Scientist: The target is the ferredoxin-type protein NapF from Simiduia: MSTLSRRQLIRGAKTQAAPSLPWTDQVKIVDACTRCGDCISACEESIIIKADGGFPRIDFNLGGCTGCEKCLDVCEAPIFGAANGSLWPTTIAINSQCLTHSGVYCQSCRDSCDRNAISFSRASIPSPQLDTDACNSCGACISVCPTEAIQWQQAE

The starting design is a 66-residue minibinder: DLRKKYLKEFKEWVYKKFGIDVDENEILKKVMDLMAEKAAKRRGHLSERFVKVMEKIFERNLKLNQ

This is the structural model for those sequences.
Amino acid sequence: MSTLSRRQLIRGAKTQAAPSLPWTDQVKIVDACTRCGDCISACEESIIIKADGGFPRIDFNLGGCTGCEKCLDVCEAPIFGAANGSLWPTTIAINSQCLTHSGVYCQSCRDSCDRNAISFSRASIPSPQLDTDACNSCGACISVCPTEAIQWQQAE
Amino acid sequence: DLRKKYLKEFKEWVYKKFGIDVDENEILKKVMDLMAEKAAKRRGHLSERFVKVMEKIFERNLKLNQ
């Protein structure tokens, strides 16, 4: 039988660690990053921090990635790939920790989304719905979410 | 633990600002529990943005739940 049964598809949509930087991955960063901090200084949104082991990573609670390429342009180490297409292979999802599932009105994620990718249901307590085709996975909505409802998922 | 610390601080802040005892409303109690969980995961490194979002949520929901 297929290894991608309905049970395995649900399992495959599990939460993932947040992406570290656009157009790279944690393996390349650990292997080649010199910890110089140039990407931290170059980030227009000031969302790249010095994290565990001195390696850079985005803190999405500070804001989202605009795809400006400044971190890639300044880096002299062989960690970045081409800046064509998606920022990273992971996507975002909104889970049941969303306050609207507890009877609370909240639209903060929509207010932060420059892609207009988040709409709200027509219900007594409207809840967010993500348009994955419009979403560019920038993570800005995470920065304004009051809970852990917006999390990273591996695309299937 | 850290979550209990932030829960206490948030409840005191809400009471001072809005005059609401969160423990008297099961919906607001659950909201506060979820916000305290996020604060604990960030080890108290909360931005002014987080505080403004909290204010907006309580202001909006006081009007809607009256």
């Amino acid at each position: 039988m297929s290894t991608l049964s309905r049970r395995q598809l649900i399992r495959g949509a599990k939460t993932q660690a947040a992406p570290s930087l656009p157009w790279t991955d944690q393996v390349k960063i650990v292997d080649a990053c010199t910890r110089c901090g140039d990407c931290i200084s170059a980030c227009e949104e000031s969302i790249i921090i010095k994290a565990d082991g001195g390696f850079p990573r985005i803190d999405f609670n500070l804001g989202g990635c605009t795809g400006c390429e400044k971190c890639l342009d300044v880096c002299e180490a062989p960690i970045f790939g081409a800046a064509n297409g998606s920022l990273w292979p992971t996507t975002i999802a909104i889970n049941s920790q969303c306050l609207t599932h507890s009877g609370v009105y909240c639209q903060s994620c929509r207010d932060s989304c420059d892609r207009n990718a988040i709409s709200f249901s027509r219900a007594s307590i409207p809840s967010p719905q993500l348009d994955t085709d419009a979403c560019n996975s920038c993570g800005a909505c995470i920065s304004v979410c009051p809970t852990e409802a917006i999390q990273w998922q591996q695309a299937e | 633990d850290l979550r209990k610390k932030y829960l206490k601080e948030f409840k005191e802040w809400v009471y001072k600002k809005f005059g609401i005892d969160v423990d008297e409303n099961e919906i607001l109690k659950k909201v506060m529990d979820l916000m305290a969980e996020k604060a604990a995961k960030r080890r108290g490194h909360l931005s002014e943005r987080f505080v403004k979002v909290m204010e907006k949520i309580f202001e909006r929901n006081l009007k809607l739940n009256q």

Where do they meet?

Colleague: The binder's second and third helices cover a largely nonpolar patch formed by target L99, V104, Y105, C106, V144 and P146. Beside it lie the target's polar D59, N61 and E148, and a stretch of backbone that hydrogen-bonds with binder K38. All structures and binding outcomes here are predictions, untested by experiment.

Scientist: What's the binding verdict on R42H/K56R?

Colleague: Favorable: stronger predicted binding, so this variant becomes the template for further substitutions. On helix 2, binder H42 gives up arginine's salt bridge with target D59 and hydrogen-bonds to target N61 and E148, while binder K41 gains a salt bridge to E148. On helix 3, R56 loses lysine's bridge to target D111. The compact histidine may suit this polar edge, but neither substitution is tested alone.

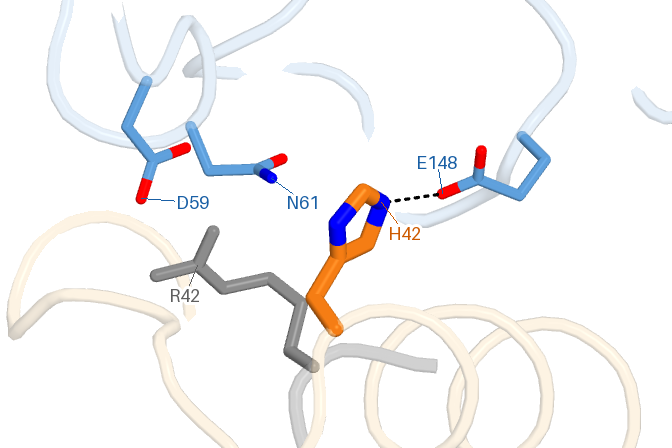
R42H beside target D59, N61 and E148, with the old side chain gray, the new one orange and target residues blue. These views use one predicted model apiece and draw its polar contacts as dashes; the text goes by what most predictions agree on, which may be fewer bonds.

Scientist: If we swap in K30Q/K38N, does the binder hold on any differently?

Colleague: Yes, its predicted hold is far weaker, with no reliable placement on the target. In the template, binder K30 only grazes target S102, whereas K38 hydrogen-bonds to target N61 and the backbone of I142 and C145. Asparagine is shorter and uncharged, so I suspect K38N more.

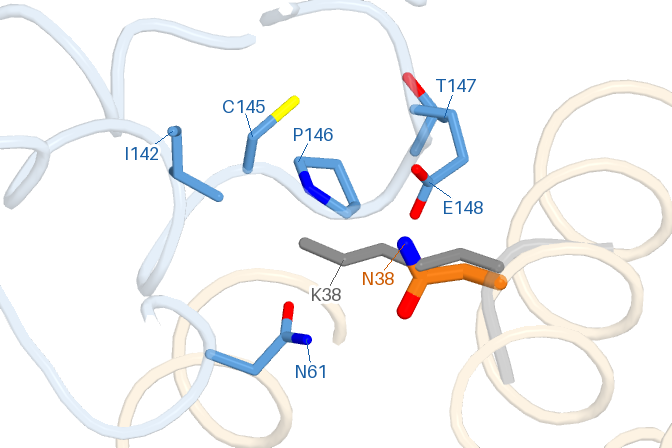
K38N overlaid on the template's pose, with target N61, I142, C145, P146, T147 and E148.

Scientist: Does K41E push affinity up or down?

Colleague: Down, in the prediction. Binder K41 rests against target E148 and forms a salt bridge with it, while E41 finds no lasting contact. Placing one acid near another probably turns attraction into repulsion.

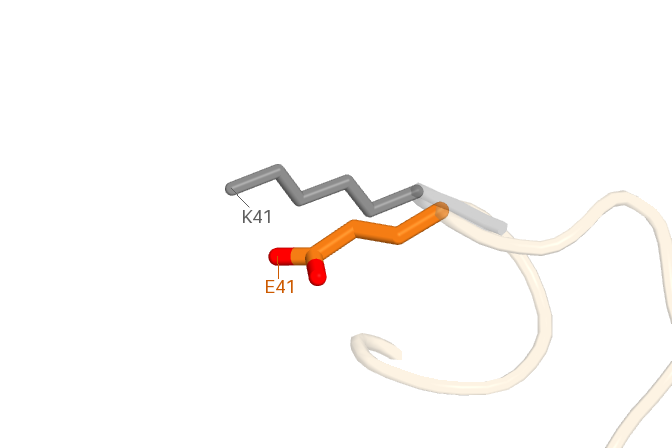
K41E, with the old binder overlaid on the new pose and no target residue near enough to draw.

Scientist: What's the verdict on L34A/I57R?

Colleague: Very unfavorable: far weaker predicted binding, and no dependable pose. Binder L34 normally lies against target L99 and T147, and I57, on helix 3, against target L99, C106 and P146. Alanine removes nonpolar bulk, and arginine brings a charge into a greasy patch where it would be poorly solvated. Either could hurt, and this variant cannot separate them.

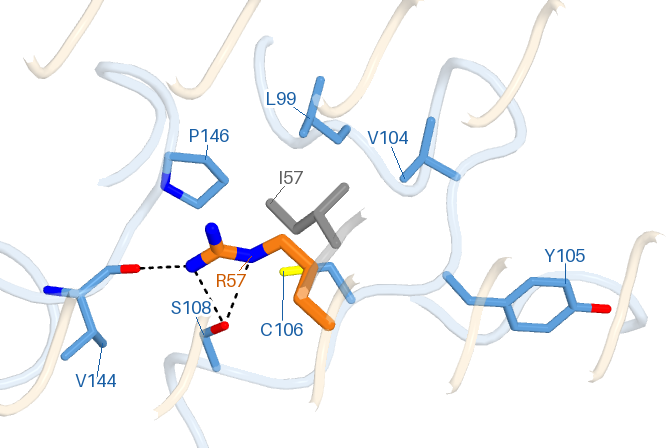
I57R among target L99, V104, Y105, C106, S108, V144 and P146.

Scientist: Does M35F change the binder's hold?

Colleague: Yes, the modelled hold weakens. Both side chains lie against target P146 from helix 2, but binder K38 loses its hydrogen bonds to target N61 and the I142 backbone, along with its contact with T147. The rigid ring may disturb a fit that flexible methionine allows.

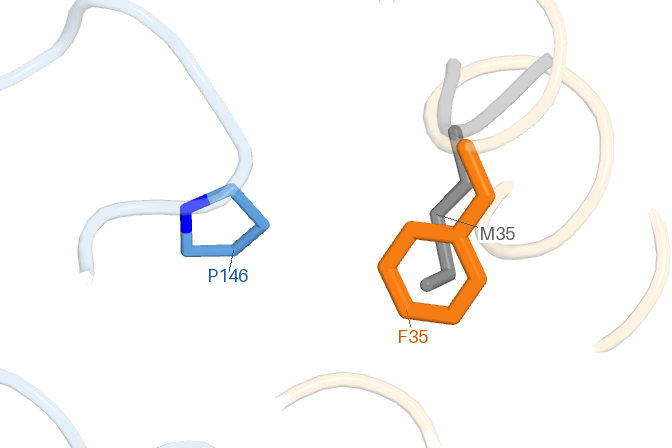
M35F beside target P146, with the old binder overlaid on the new pose.

Scientist: Which way does E37Y/R60F move affinity?

Colleague: Far down, by prediction, and the binder can no longer be placed with confidence. Binder E37, on helix 2, only brushes target Q97, while R60, on helix 3, leans on target Y105. Arginine can pair well with a tyrosine ring, so losing it may matter, but both substitutions trade a charge for an aromatic ring and neither can be singled out.

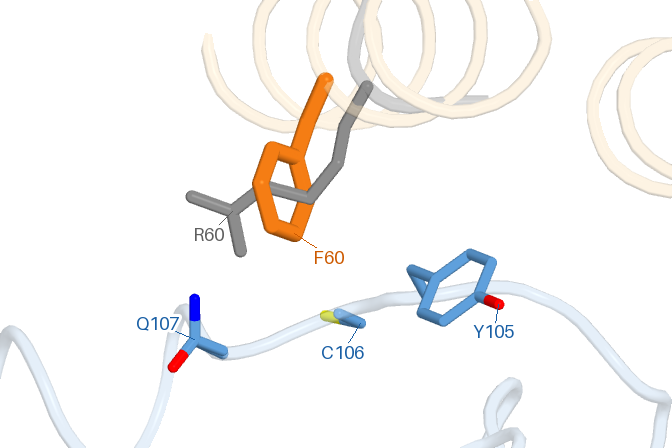
R60F near target Y105, C106 and Q107.

Scientist: How do you judge H42T/F50Q?

Colleague: Strongly unfavorable: computed binding is far weaker. Binder T42 hardly reaches target N61, and histidine's hydrogen bonds to N61 and E148 disappear. On helix 3, F50 covers target P146, whereas Q50 hydrogen-bonds to the target backbone at N61 and S143. Binder K38 and K41 also stop resting against E148. The new bonds apparently cannot offset the losses, though the share of each substitution is unknown.

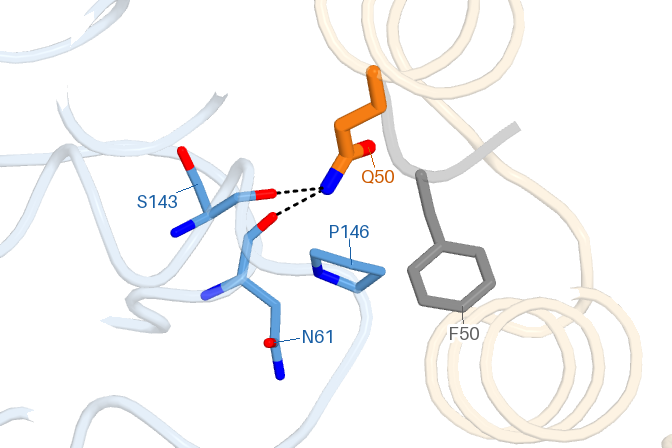
F50Q with target N61, S143 and P146.

Scientist: With E37K/R49Q, does the binder hold on differently?

Colleague: Not really; the prediction is about the same, and the template stays. Binder position 37 only skims target Q97 with either charge. On helix 3, Q49 gives up arginine's hydrogen bonds to target S143 and the L62 backbone, and just grazes S143 and V144. Those bonds seem dispensable, unless the two substitutions offset each other.

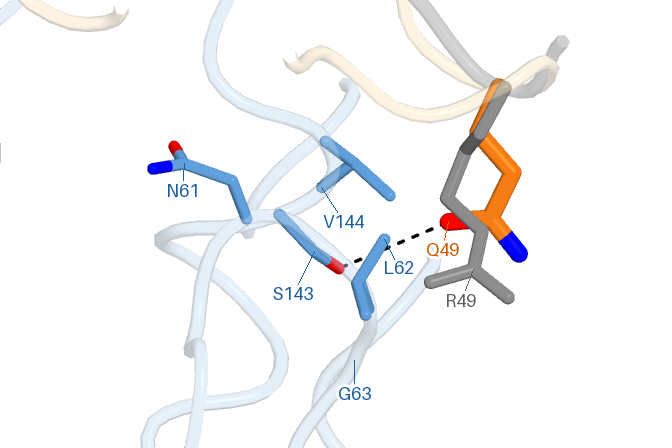
R49Q near target N61, L62, G63, S143 and V144.

Scientist: Does K38Y send affinity up or down?

Colleague: Sharply down, in the model. Binder Y38 still hydrogen-bonds to target N61 and touches E148, but lysine's bonds to the target backbone at I142 and C145 are gone. Binder V31 also leaves target L99 and V104. I infer that this spot favors a slender side chain whose positive tip can reach backbone carbonyl oxygens.

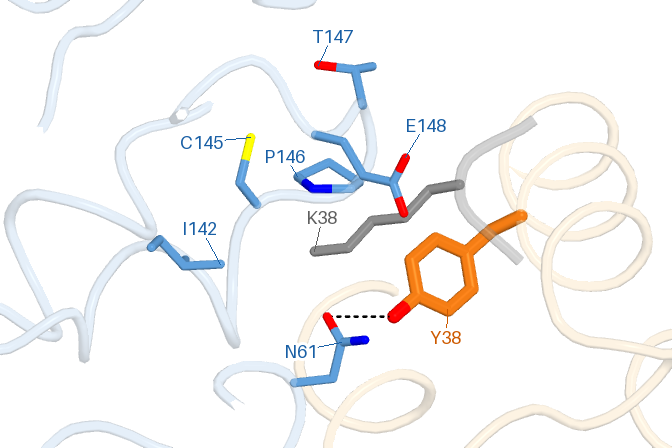
K38Y with target N61, I142, C145, P146, T147 and E148.

Scientist: What's the verdict on L34A alone?

Colleague: Favorable: predicted binding is stronger, and this is the new template. Binder A34 keeps target L99 and touches P146 in place of T147. Further along helix 2, I27 now meets target G103 and V104, and K30 bonds to the target's S102 backbone, although binder V31, M35 and K38 lose some contact. A smaller side chain may let the helix settle differently. This also points to I57R as the likely problem in L34A/I57R.

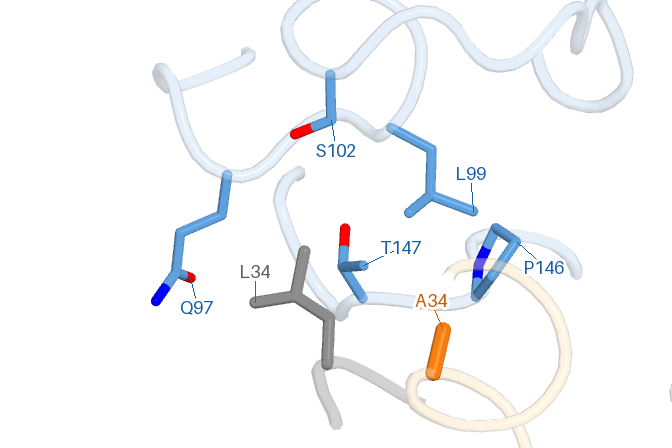
L34A among target Q97, L99, S102, P146 and T147.

Scientist: If we swap in I27P/R49K, does the hold change?

Colleague: Yes, it is expected to loosen. Binder P27 scarcely reaches target G103 and V104, which isoleucine covers, and A34 loses target L99. Binder K49 lies against target V144 just as arginine does. Proline is short and can distort a helix, so it is my main suspect, though it is not tested alone.

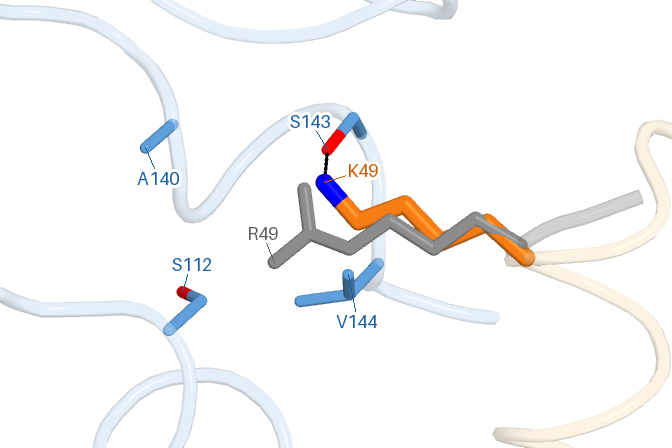
R49K, from the I27P/R49K variant, near target S112, A140, S143 and V144.

Scientist: And H42Q/R49I, up or down?

Colleague: Predicted affinity goes down. Binder Q42 stays against target N61 but lacks histidine's hydrogen bond to E148, and binder K41 loses its salt bridge there too. Binder I49 makes only glancing contact with target L62, S143 and V144. The weakened network around E148 is a plausible cause, but the shorter, branched isoleucine could contribute.

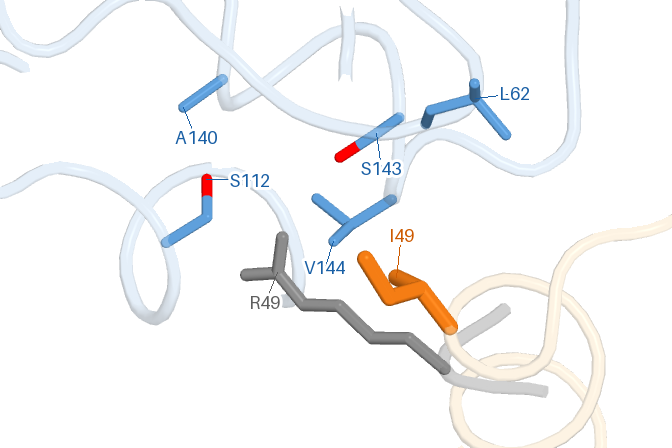
R49I near target L62, S112, A140, S143 and V144.

Scientist: What's the binding verdict on K30I/K41R?

Colleague: Indifferent: no real predicted change, so the variant is not kept. Binder I30 loses the hydrogen bond to the target's S102 backbone but lies against S102 and V104. Binder R41 preserves the salt bridge with target E148. Nonpolar contact may make up for the lost bond, while the charge pairing survives.

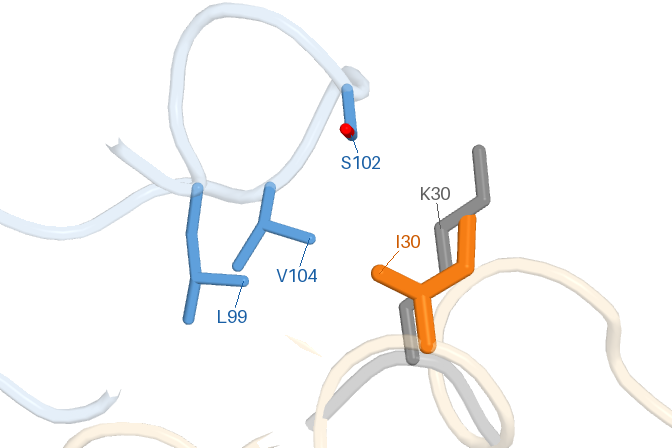
K30I beside target L99, S102 and V104.

Scientist: Does R49K by itself alter the hold?

Colleague: Not really; it is modelled as much the same, and the template keeps R49. Either side chain rests on target V144. Binder K38 and H42 lose contacts with target E148 at no evident cost, so those are not always decisive. The result strengthens the case against proline in I27P/R49K.

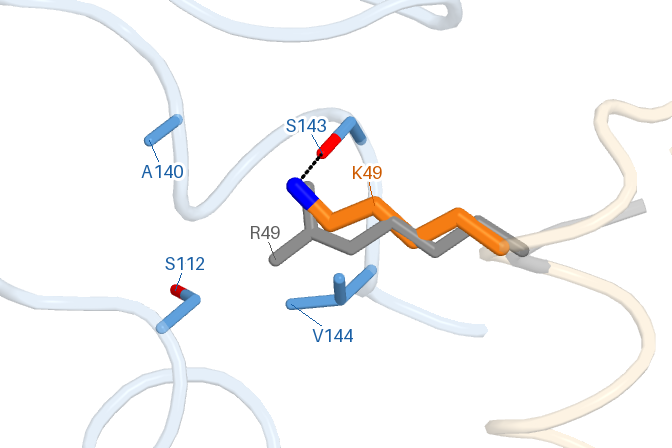
R49K with target S112, A140, S143 and V144.

Scientist: Does F50R push affinity up or down?

Colleague: Neither, it seems from the prediction, so F50 stays. The ring covers target V144 and P146, whereas R50 has no persistent partner. Elsewhere, binder V31 regains target L99, M35 regains target P146 and K38 bonds to the target's T147 backbone, while other helix 2 contacts slip. These shifts may balance out. The ring appears not to be essential here, which cautions against blaming its loss alone for H42T/F50Q.

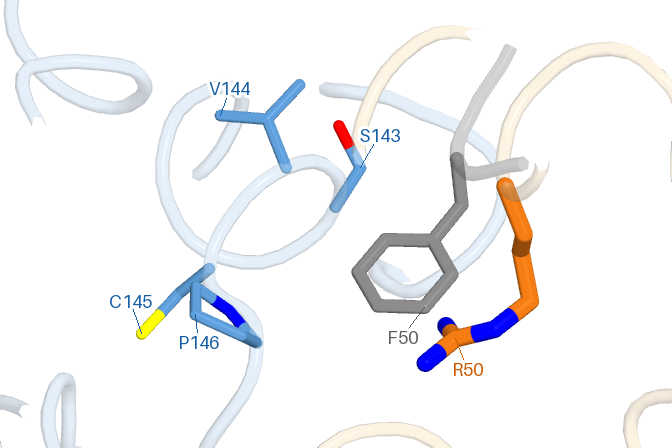
F50R near target S143, V144, C145 and P146.

Scientist: What's the verdict on E24Q/N65Q?

Colleague: Favorable: stronger computed binding, and both substitutions enter the template. Binder position 24 is in a loop and 65 is at the end of helix 3, and neither has a lasting target contact before or after. Binder K38 and H42 even lose contacts with target E148. The variant removes a negative charge, but the contacts do not explain the gain.

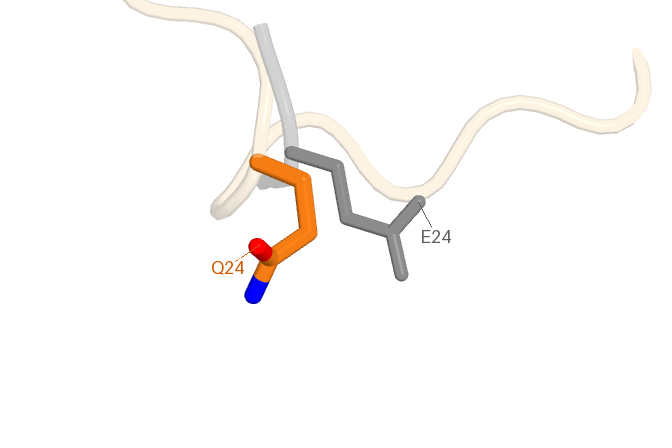
E24Q, with no target residue near enough to draw.

Scientist: If we swap in D33M/K41R, does the binder hold on differently?

Colleague: Yes, it is predicted to hold better, and both substitutions are kept. Binder position 33, on helix 2, makes no sustained contact either way. Like lysine, R41 rests against target E148 and forms a salt bridge with it. Binder H42 regains its hydrogen bond to E148, and K30 now touches target V104. Since K41R brings no gain alongside K30I, removing the acid at 33 may help, but neither substitution is isolated.

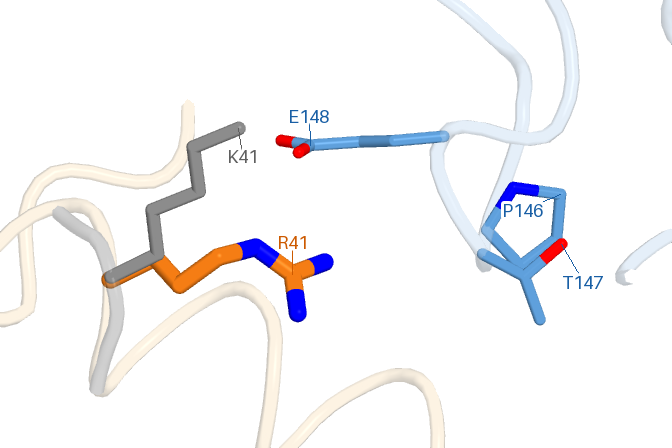
K41R beside target P146, T147 and E148.

Scientist: Which design comes out best overall?

Colleague: That last variant, which carries E24Q/D33M/L34A/K41R/R42H/K56R/N65Q. Its predicted binding is far better than the starting design's, and its interface is modelled with confidence. Its sequence is: DLRKKYLKEFKEWVYKKFGIDVDQNEILKKVMMAMAEKAARHRGHLSERFVKVMERIFERNLKLQQ

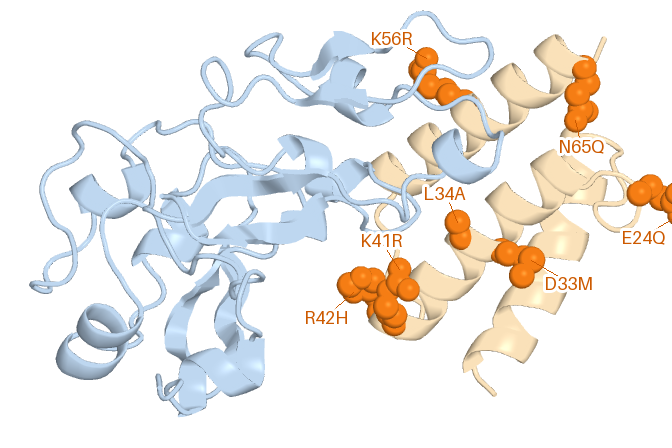
The whole final complex, with the target pale blue, the binder pale orange and the side chains that differ from the start as orange spheres.

Scientist: So what does this target want from a binder?

Colleague: The predictions favor nonpolar cover over the central patch: binder I27 and V31 on target V104, a small A34 against target L99 and P146, F50, V53 and M54 over target V144 and P146, and I57 on target C106. Binder R60, N61 and L64 gather around target Y105, with the asparagine bonding to its backbone.

At the polar edge, they favor lysine at binder 38 to reach the target's C145 backbone, and a positive side chain at 41 and histidine at 42 facing target E148. Binder positions 30, 49 and 50 tolerate some change. Replacing acids outside the interface may help, though that evidence comes only from paired substitutions.

They argue against tyrosine at binder 38, an acid at 41 and phenylalanine at 35. Less directly, they warn against a charge at 57, proline at 27, a shortened side chain at 38, and aromatic rings at 37 and 60 together.